# A helical minibinder against a VOC domain protein

The target was a protein from Rhodobacterales containing a VOC (vicinal oxygen chelate) domain, and the sequence used may represent just one domain of it. Its site was a surface of strands bearing both nonpolar and polar side chains, bordered by loops and a helical edge.

Target sequence: MSDETWAGTPTATTLFCEDLPATVDFYRRFLGQAPIFEDDSSCVFRIGETMINLLHVQAVPELIDPAPMAAPGVRAVYTIGVEDVDAACARLEGQGIALLNGPMDRPWSIRTASVQDPSGHVWELAR

Starting minibinder, 65 residues: RFSRRIEKENFTYEELFDEAAKLVEEVYGDKDGPASINRMVLFLAQQTSEELIAIIKELEELADQ

Computed backbone of the complex, before any changes:
Amino acid sequence: MSDETWAGTPTATTLFCEDLPATVDFYRRFLGQAPIFEDDSSCVFRIGETMINLLHVQAVPELIDPAPMAAPGVRAVYTIGVEDVDAACARLEGQGIALLNGPMDRPWSIRTASVQDPSGHVWELAR
Amino acid sequence: RFSRRIEKENFTYEELFDEAAKLVEEVYGDKDGPASINRMVLFLAQQTSEELIAIIKELEELADQ
């Protein structure tokens, strides 16, 4: 068996959302699925064994105190492996989602495209 | 009580999760902030059907207090 580590795959990624309604709408279209949970302050989508957890910024200090929320700007890119980047882009275009960049060929025989949600989080589609 | 129906009916994982989430809101919604509720929901989403059943029974007991 492989070496045991203290942690496995992240159970969830919590994204801080300034505009929660718009961001929830984006993820419904981006993922092509309904959330498993939604209330006024949060919305949870399951993707395989992990979750995308959308949390309104007003609830964030309770979660991360004493760390402050970051200043505006992009601090991370989340990558989703896909079978066909061009097909994924066409699907997203059909859902009204504009690309941030790509589709494009990169070094190392990799093809990518990126999108940004209404709260500023960046996703990369890669193959 | 929902838990009594479990002995007579088959419920999907989604149905068990929805009931557990409803009970979390019922039991803790007045006392805990939204981040705390959100955390509890993430915890529920990590549980198996059998674990959700046990949690539902526990939450029902708390709701009856």
């Amino acid at each position: 068996m492989s070496d045991e580590t203290w942690a496995g795959t992240p159970t969830a990624t919590t994204l801080f959302c300034e505009d929660l309604p718009a961001t929830v709408d984006f993820y419904r279209r981006f993922l092509g699925q309904a959330p498993i949970f939604e209330d006024d302050s949060s919305c949870v989508f399951r993707i395989g064994e992990t979750m995308i957890n959308l949390l309104h910024v007003q609830a964030v200090p309770e979660l991360i105190d004493p760390a402050p929320m970051a200043a505006p700007g992009v601090r991370a890119v989340y990558t989703i492996g896909v079978e066909d980047v061009d097909a994924a882009c066409a699907r997203l275009e059909g859902q009204g989602i504009a690309l941030l960049n790509g589709p494009m060929d990169r070094p190392w025989s990799i093809r990518t495209a990126s999108v940004q949600d209404p709260s500023g989080h960046v996703w990369e589609l890669a193959r | 009580r929902f838990s009594r129906r479990i002995e007579k009916e088959n419920f999907t994982y989604e149905e068990l999760f929805d009931e557990a989430a409803k009970l979390v809101e019922e039991v803790y919604g007045d006392k805990d902030g939204p981040a705390s509720i959100n955390r509890m929901v993430l915890f529920l989403a990590q549980q198996t059907s059998e674990e959700l059943i046990a949690i539902i029974k526990e939450l029902e007991e708390l709701a009856d207090q």

Every structure and outcome described here was computed, and no affinity was measured. At the start, binder helix 2 lay against target I36 and F37, while helix 3 ran from target A59 and E62 across the strands to R46 and T11. In each round, a script made substitutions in the working design, the best one found up to then.

## Helices 2 and 3 on the strand surface

Round 1 combined P34L and A45L in helix 3. P34 had rested on target S41 and A59, while A45 touched target M51 and made a backbone hydrogen bond to R46. The variant ranked lower. L34 exchanged target A59 for Q58 and a backbone hydrogen bond to E62; L45 reached target I36 and V44 but lost the R46 bond. Binder F17, A21 and N38 also lost some packing, suggesting that the added bulk shifted the helices.

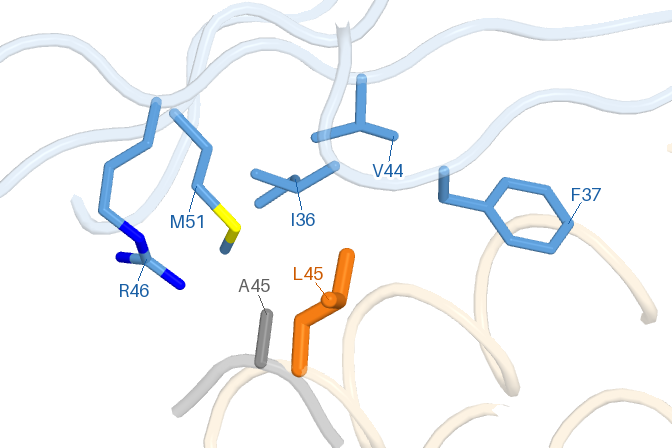
A45L is shown with the old side chain in gray, the new one in orange, and target I36, F37, V44, R46 and M51 in blue. Here and below, any dashes link polar atoms that lie close in one sampled model; the text counts only contacts that most of the models share.

In round 2, F17E replaced a ring lying on target I36 and F37, and Q46S shortened a side chain touching target T11. Predicted affinity was lower, and the complex could not be modelled reliably. A carboxylate is a poor partner for two hydrophobic residues, although the serine may also have contributed.

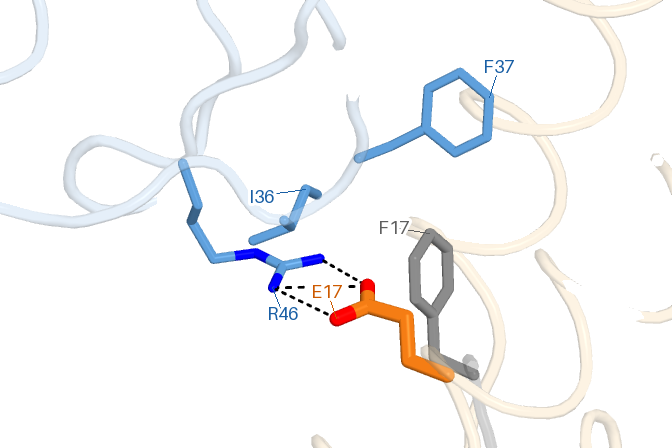
F17E is shown beside target I36, F37 and R46.

Round 3 brought S36G, N38L and L42F. S36 had grazed target E62, N38 hydrogen-bonded to target S42 and N53, and L42 sat among target A12, V44, M51 and N53. This design scored far below the starting one, and its placement was uncertain. Leucine cannot supply asparagine's side-chain hydrogen bonds, phenylalanine may have crowded the space, and glycine tends to weaken helices.

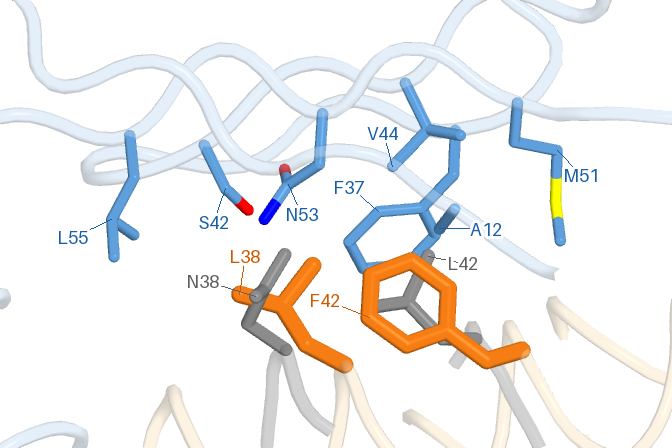
L42F and N38L are shown with target A12, S42, V44, M51, N53 and L55.

Round 4 introduced R39Q, Q46E and E58V. R39 had only brushed target L63, Q46 touched target T11, and E58 in helix 4 had no lasting target contact. Predicted affinity was higher, and all three substitutions entered the working design. Q39 settled against L63, E46 added target M51 to its T11 contact, and V58 remained out of contact. Closer packing may have helped, but no single substitution could be credited.

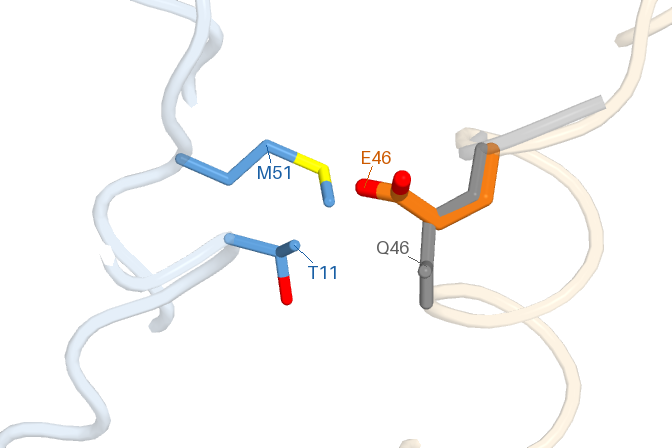
Q46E is shown next to target T11 and M51.

P34A, N38I and E46Q made up round 5. They altered the proline on target S41 and A59, the asparagine bonded to target S42 and N53, and the glutamate on target T11 and M51. The variant ranked far lower and yielded no dependable binding geometry. As in round 3, a hydrocarbon at binder position 38 would have left the target's polar groups without their partner, a plausible cause among several.

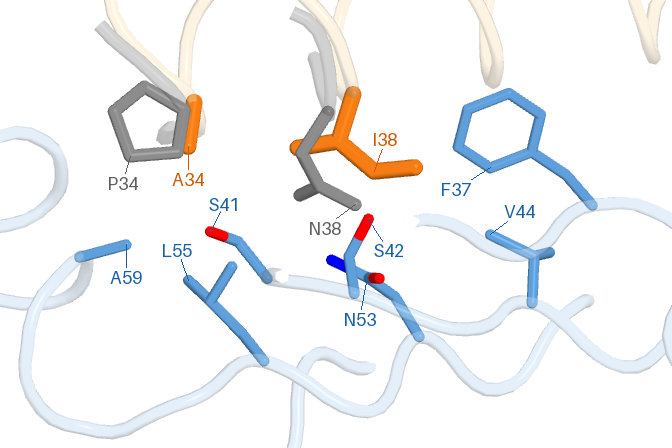
N38I and P34A are shown with target S41, S42, N53, L55 and A59.

## The start of helix 3 and the target's helical edge

Round 6 tested D18P, A35I and S36D. D18 had marginal contact with target I36, A35 fitted against target A59 and E62, and the backbones of both A35 and S36 hydrogen-bonded to E62. Predicted affinity was much lower, with no trustworthy model of the complex. Proline could have disrupted helix 2, isoleucine could have crowded the edge, and aspartate could have repelled E62.

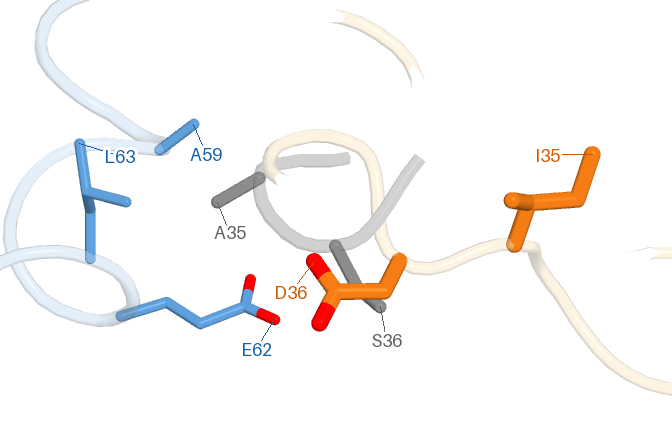
A35I and S36D, laid onto the earlier design's pose, are shown with target A59, E62 and L63.

In round 7, S36V changed a residue whose backbone bonded to target E62, and E46Q removed the charge beside target T11 and M51. The design scored about level with the working design, which was retained. V36 made only glancing contact with E62, and Q46 kept T11 alone. Neither the lost hydrogen bond nor the M51 contact appeared essential.

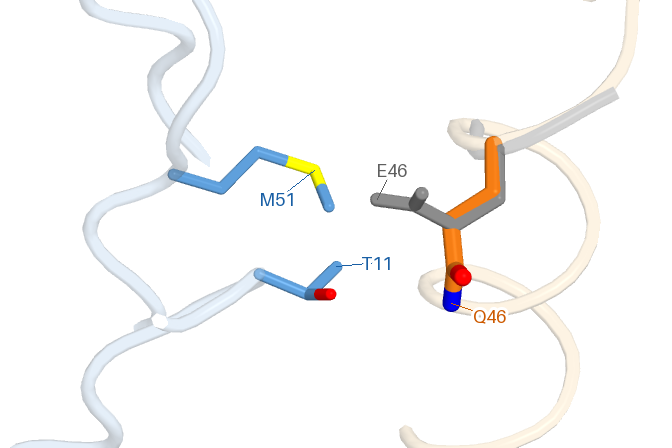
E46Q is shown beside target T11 and M51.

Round 8 enlarged three residues through G33D, A35R and V41Y. Loop residue G33 had skimmed target E62, A35 lay against target A59 and E62, and V41 touched target F37. The result ranked far lower, and the binder's position was unresolved. Arginine might in principle pair with E62, but an alanine's space may have been too small for it, and the tyrosine could have met a similar limit.

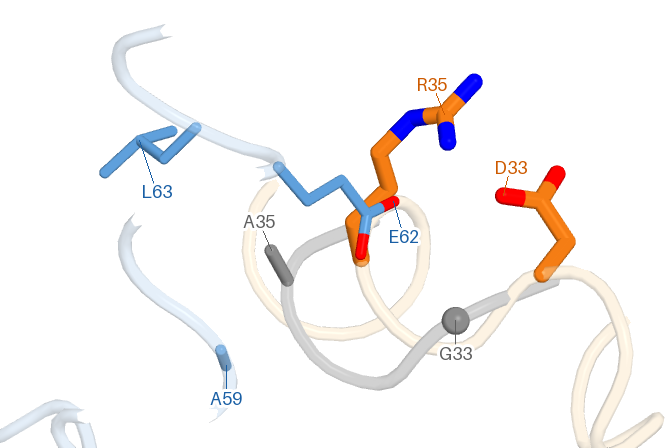
A35R and G33D, laid onto the earlier design's pose, are shown near target A59, E62 and L63.

Round 9 applied G33E, V41I and E46L to the glycine near target E62, the valine on target F37 and the glutamate on target T11 and M51. Predicted affinity was lower. I41 still met F37 and L46 retained only T11, while E33 lay against the similarly charged E62. Repulsion there was a likely contributor.

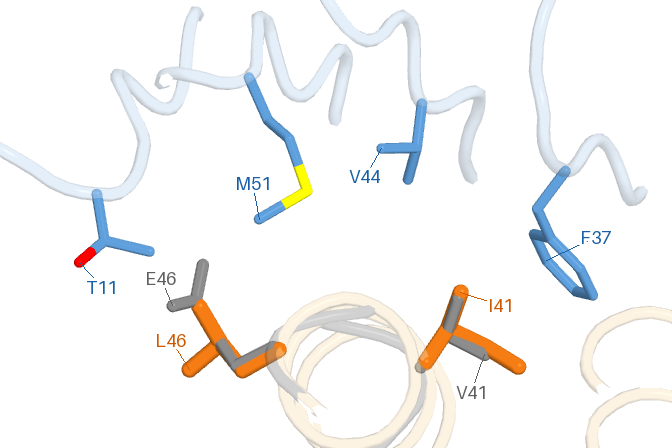
E46L and V41I are shown with target T11, F37, V44 and M51.

For round 10, the substitutions were A21F, A35M and E46T. A21 had touched target F37, A35 target A59 and E62, and E46 target T11 and M51. The variant scored far below the working design and could not be placed with confidence. Both alanines probably allowed a close approach that larger side chains obstructed.

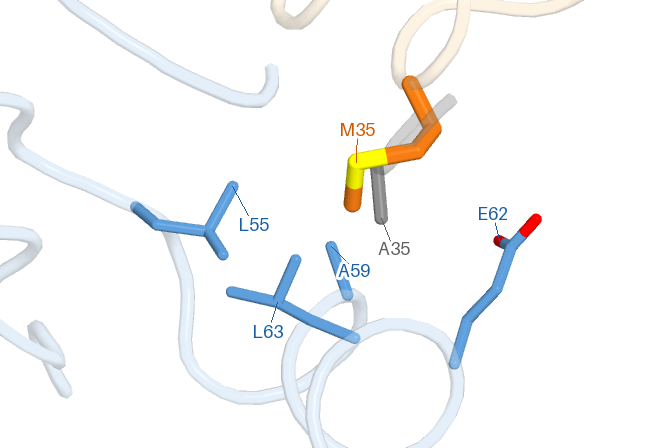
A35M is shown among target L55, A59, E62 and L63.

## The rim and the loop before helix 3

Round 11 joined E25K, Q39R and E46Q. E25 had lain on target F37 near the like charge of target D39, Q39 touched target L63, and E46 touched target T11 and M51. Predicted affinity was essentially unchanged, and the substitutions were not kept. K25 formed a salt bridge with D39, R39 added a hydrogen bond to target T14, and Q46 lost M51. These changes may have offset one another, or the new polar contacts may have barely repaid the cost of displacing water.

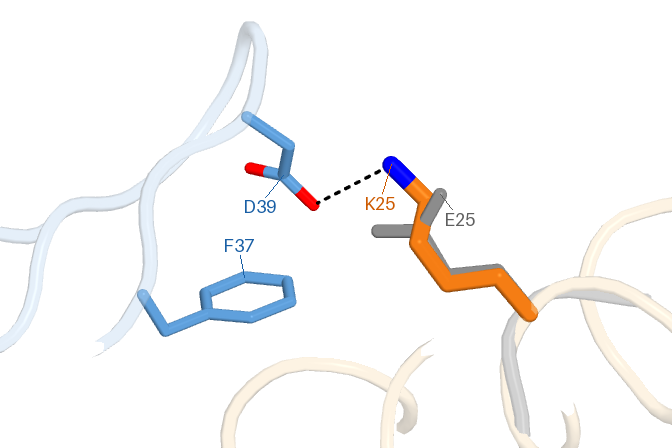
E25K is shown with target F37 and D39.

In round 12, F17Y added a hydroxyl to the ring on target I36 and F37, while N38L removed the amide bonded to target S42 and N53. The pair ranked far lower, leaving no credible docked arrangement. A third large drop with a nonpolar residue at binder position 38 strengthened the case for its hydrogen bonds, though the tyrosine's effect could not be separated.

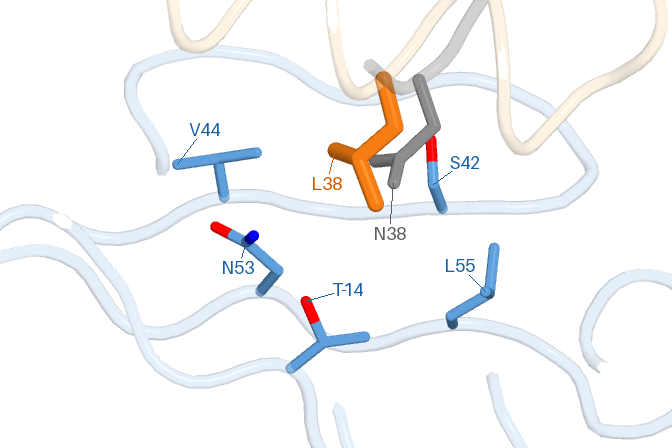
N38L is shown with target T14, S42, V44, N53 and L55.

Round 13 made D30G and D32K in the loop, where neither aspartate had maintained contact with the target. The variant scored above the working design and replaced it. G30 and K32 also stayed out of contact, so the contacts did not explain the gain. Less negative charge near an acidic target, or a more favorable loop conformation, may have been responsible.

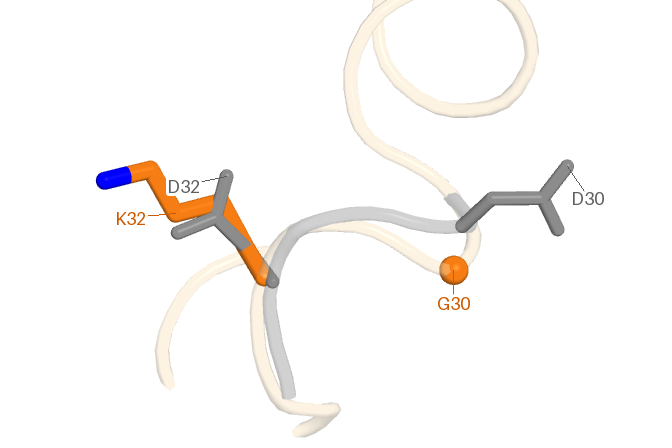
D30G and D32K are shown with no target residue close enough to be drawn.

Round 14 paired E46Q with K57Y. E46 now touched and hydrogen-bonded to target T11, whereas K57 in helix 4 had no regular partner on the target. The ranking hardly moved, and the working design stood. Q46 touched T11 without the hydrogen bond and Y57 found no steady contact, suggesting that this bond contributed little.

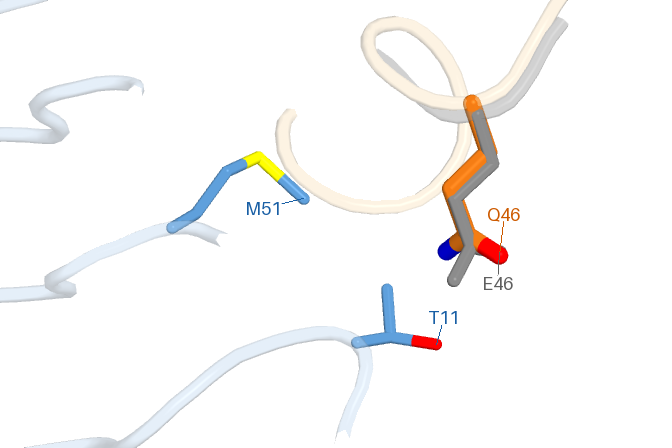
E46Q is shown near target T11 and M51.

## Helix 3 and its flanking contacts

G33R, I37N and V41Y came together in round 15. G33 and I37 had made faint contact with target E62 and D39, respectively, and V41 rested on target F37. Predicted affinity was far lower, with no reliable pose to inspect. Tyrosine at binder position 41 may again have been too large. Loop glycine might also have mattered for its flexibility, since replacements of either charge had accompanied losses.

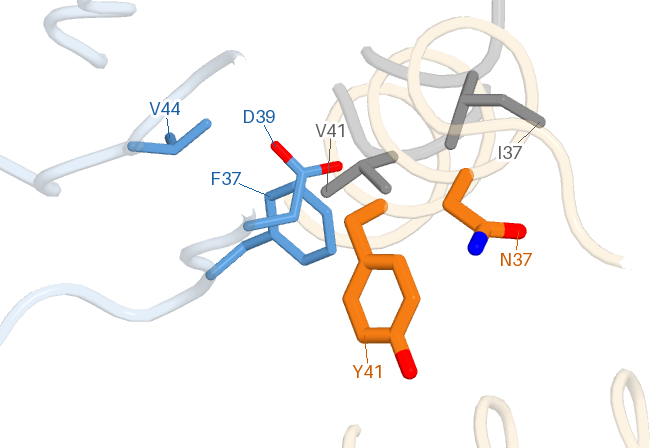
V41Y and I37N are shown with target F37, D39 and V44.

Round 16 comprised A35D, Q39E and L42N. A35 had adjoined target A59 and E62, Q39 lay on target L63, and L42 filled the space among target A12, V44, M51 and N53. The design scored far below the working design, and how it would sit was unclear. New acids near E62 and a polar amide on a mostly hydrophobic patch were both plausible liabilities.

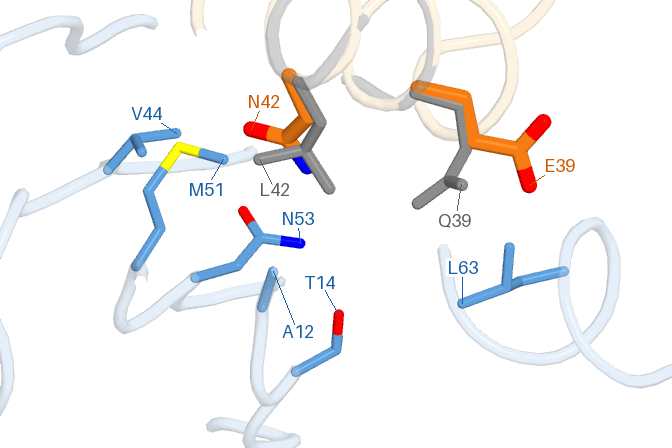
L42N and Q39E, laid onto the earlier design's pose, are shown with target A12, T14, V44, M51, N53 and L63.

Round 17 combined E25Q, G29K and E46Q. E25 had touched target F37 close to D39, loop residue G29 had no consistent target contact, and E46 hydrogen-bonded to target T11. This variant ranked higher and became the working design. Q25 kept F37 without the like-charge pairing, K29 made no steady contact, and Q46 retained its packing on T11. Reduced repulsion was a possible reason, although relieving the same pairing with lysine in round 11 had brought no net gain in that combination.

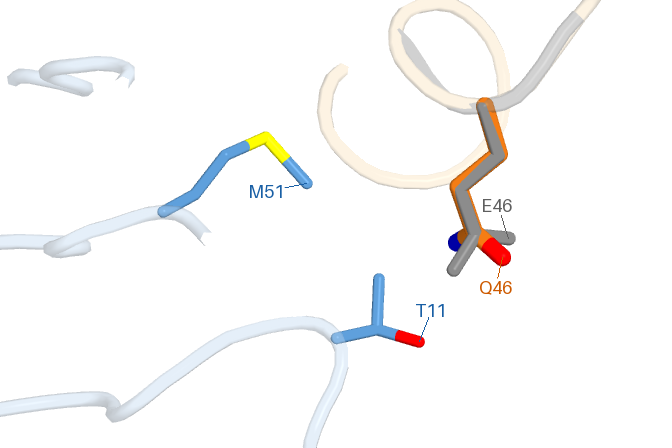
E46Q is shown alongside target T11 and M51.

In round 18, Y13K, S36R and Q39W replaced a tyrosine just reaching target R46, a serine bonded to target E62 through backbone and side chain, and a glutamine on target L63. Predicted affinity was much lower. R36 formed a salt bridge with E62, but binder A35 lost its backbone bond to that residue, W39 scarcely reached L63, and K13 had no steady contact. The larger side chains probably disturbed the seating of helix 3.

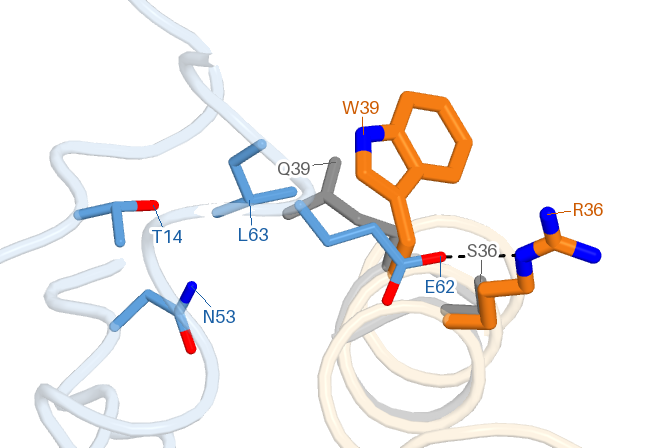
S36R and Q39W are shown with target T14, N53, E62 and L63.

Round 19 introduced Y13L, P34K and L42E. Y13 had brushed target R46, P34 rested on target S41 and A59, and L42 lay among target A12, V44, M51 and N53. The variant ranked far lower. K34 gained a salt bridge to target D40 and a backbone bond to E62, and E42 hydrogen-bonded to N53 but lost V44 and M51. L13 was out of contact, while binder F17 and A35 lost target F37 and L63, respectively. The new polar bonds apparently could not compensate for lost hydrophobic packing.

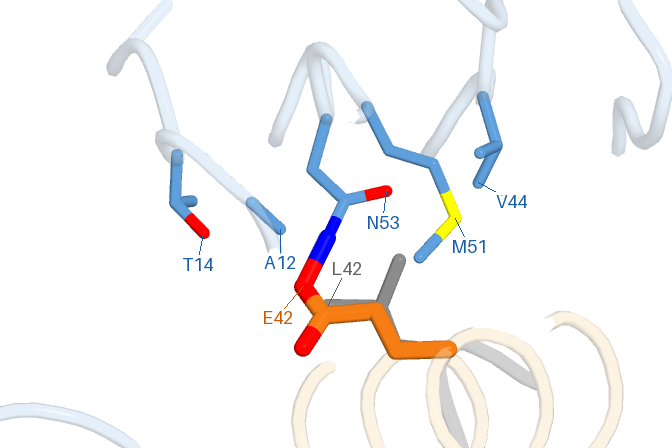
L42E is shown with target A12, T14, V44, M51 and N53.

## The assembled interface

The best design overall came from round 17. It ranked far higher than the start and had a confidently predicted interface. It carried E25Q, G29K, D30G, D32K, R39Q and E58V, with position 46 restored to glutamine.

Final sequence: RFSRRIEKENFTYEELFDEAAKLVQEVYKGKKGPASINQMVLFLAQQTSEELIAIIKVLEELADQ

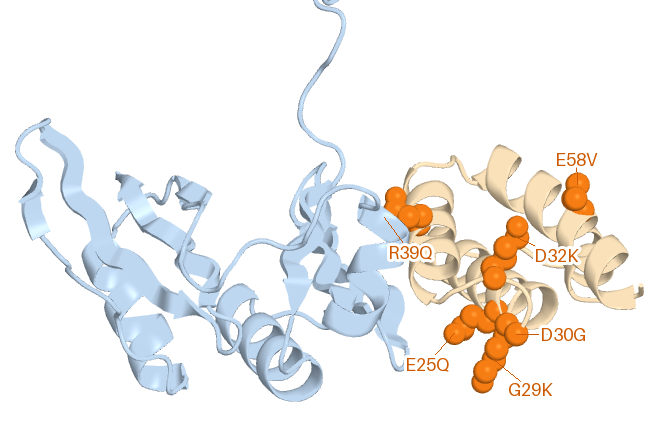
The final complex is shown with the target in pale blue, the binder in pale orange, and side chains that differ from the start as orange spheres.

Because substitutions were always made in groups, the preferences of individual positions remained inferences. The predictions favored a hydrophobic center of closely fitted side chains: binder F17 on target I36 and F37, small A21 and V41 on F37, and L42 against target A12, V44 and M51. Within it, binder N38 supplied a polar amide for target S42 and N53. Compact binder residues P34, A35 and A45 suited the ends of helix 3, with backbone hydrogen bonds from A35 to target E62 and from A45 to target R46.

Around the rim, the predictions favored neutral glutamines at binder positions 25 and 39, glycine at 33, and a less acidic loop, while position 46 accepted glutamine or glutamate. They weighed against bulk at binder positions 21, 35, 41 and 45, nonpolar replacements for N38, polar replacements for F17 or L42, acids beside target E62, and salt bridges gained at the expense of close packing.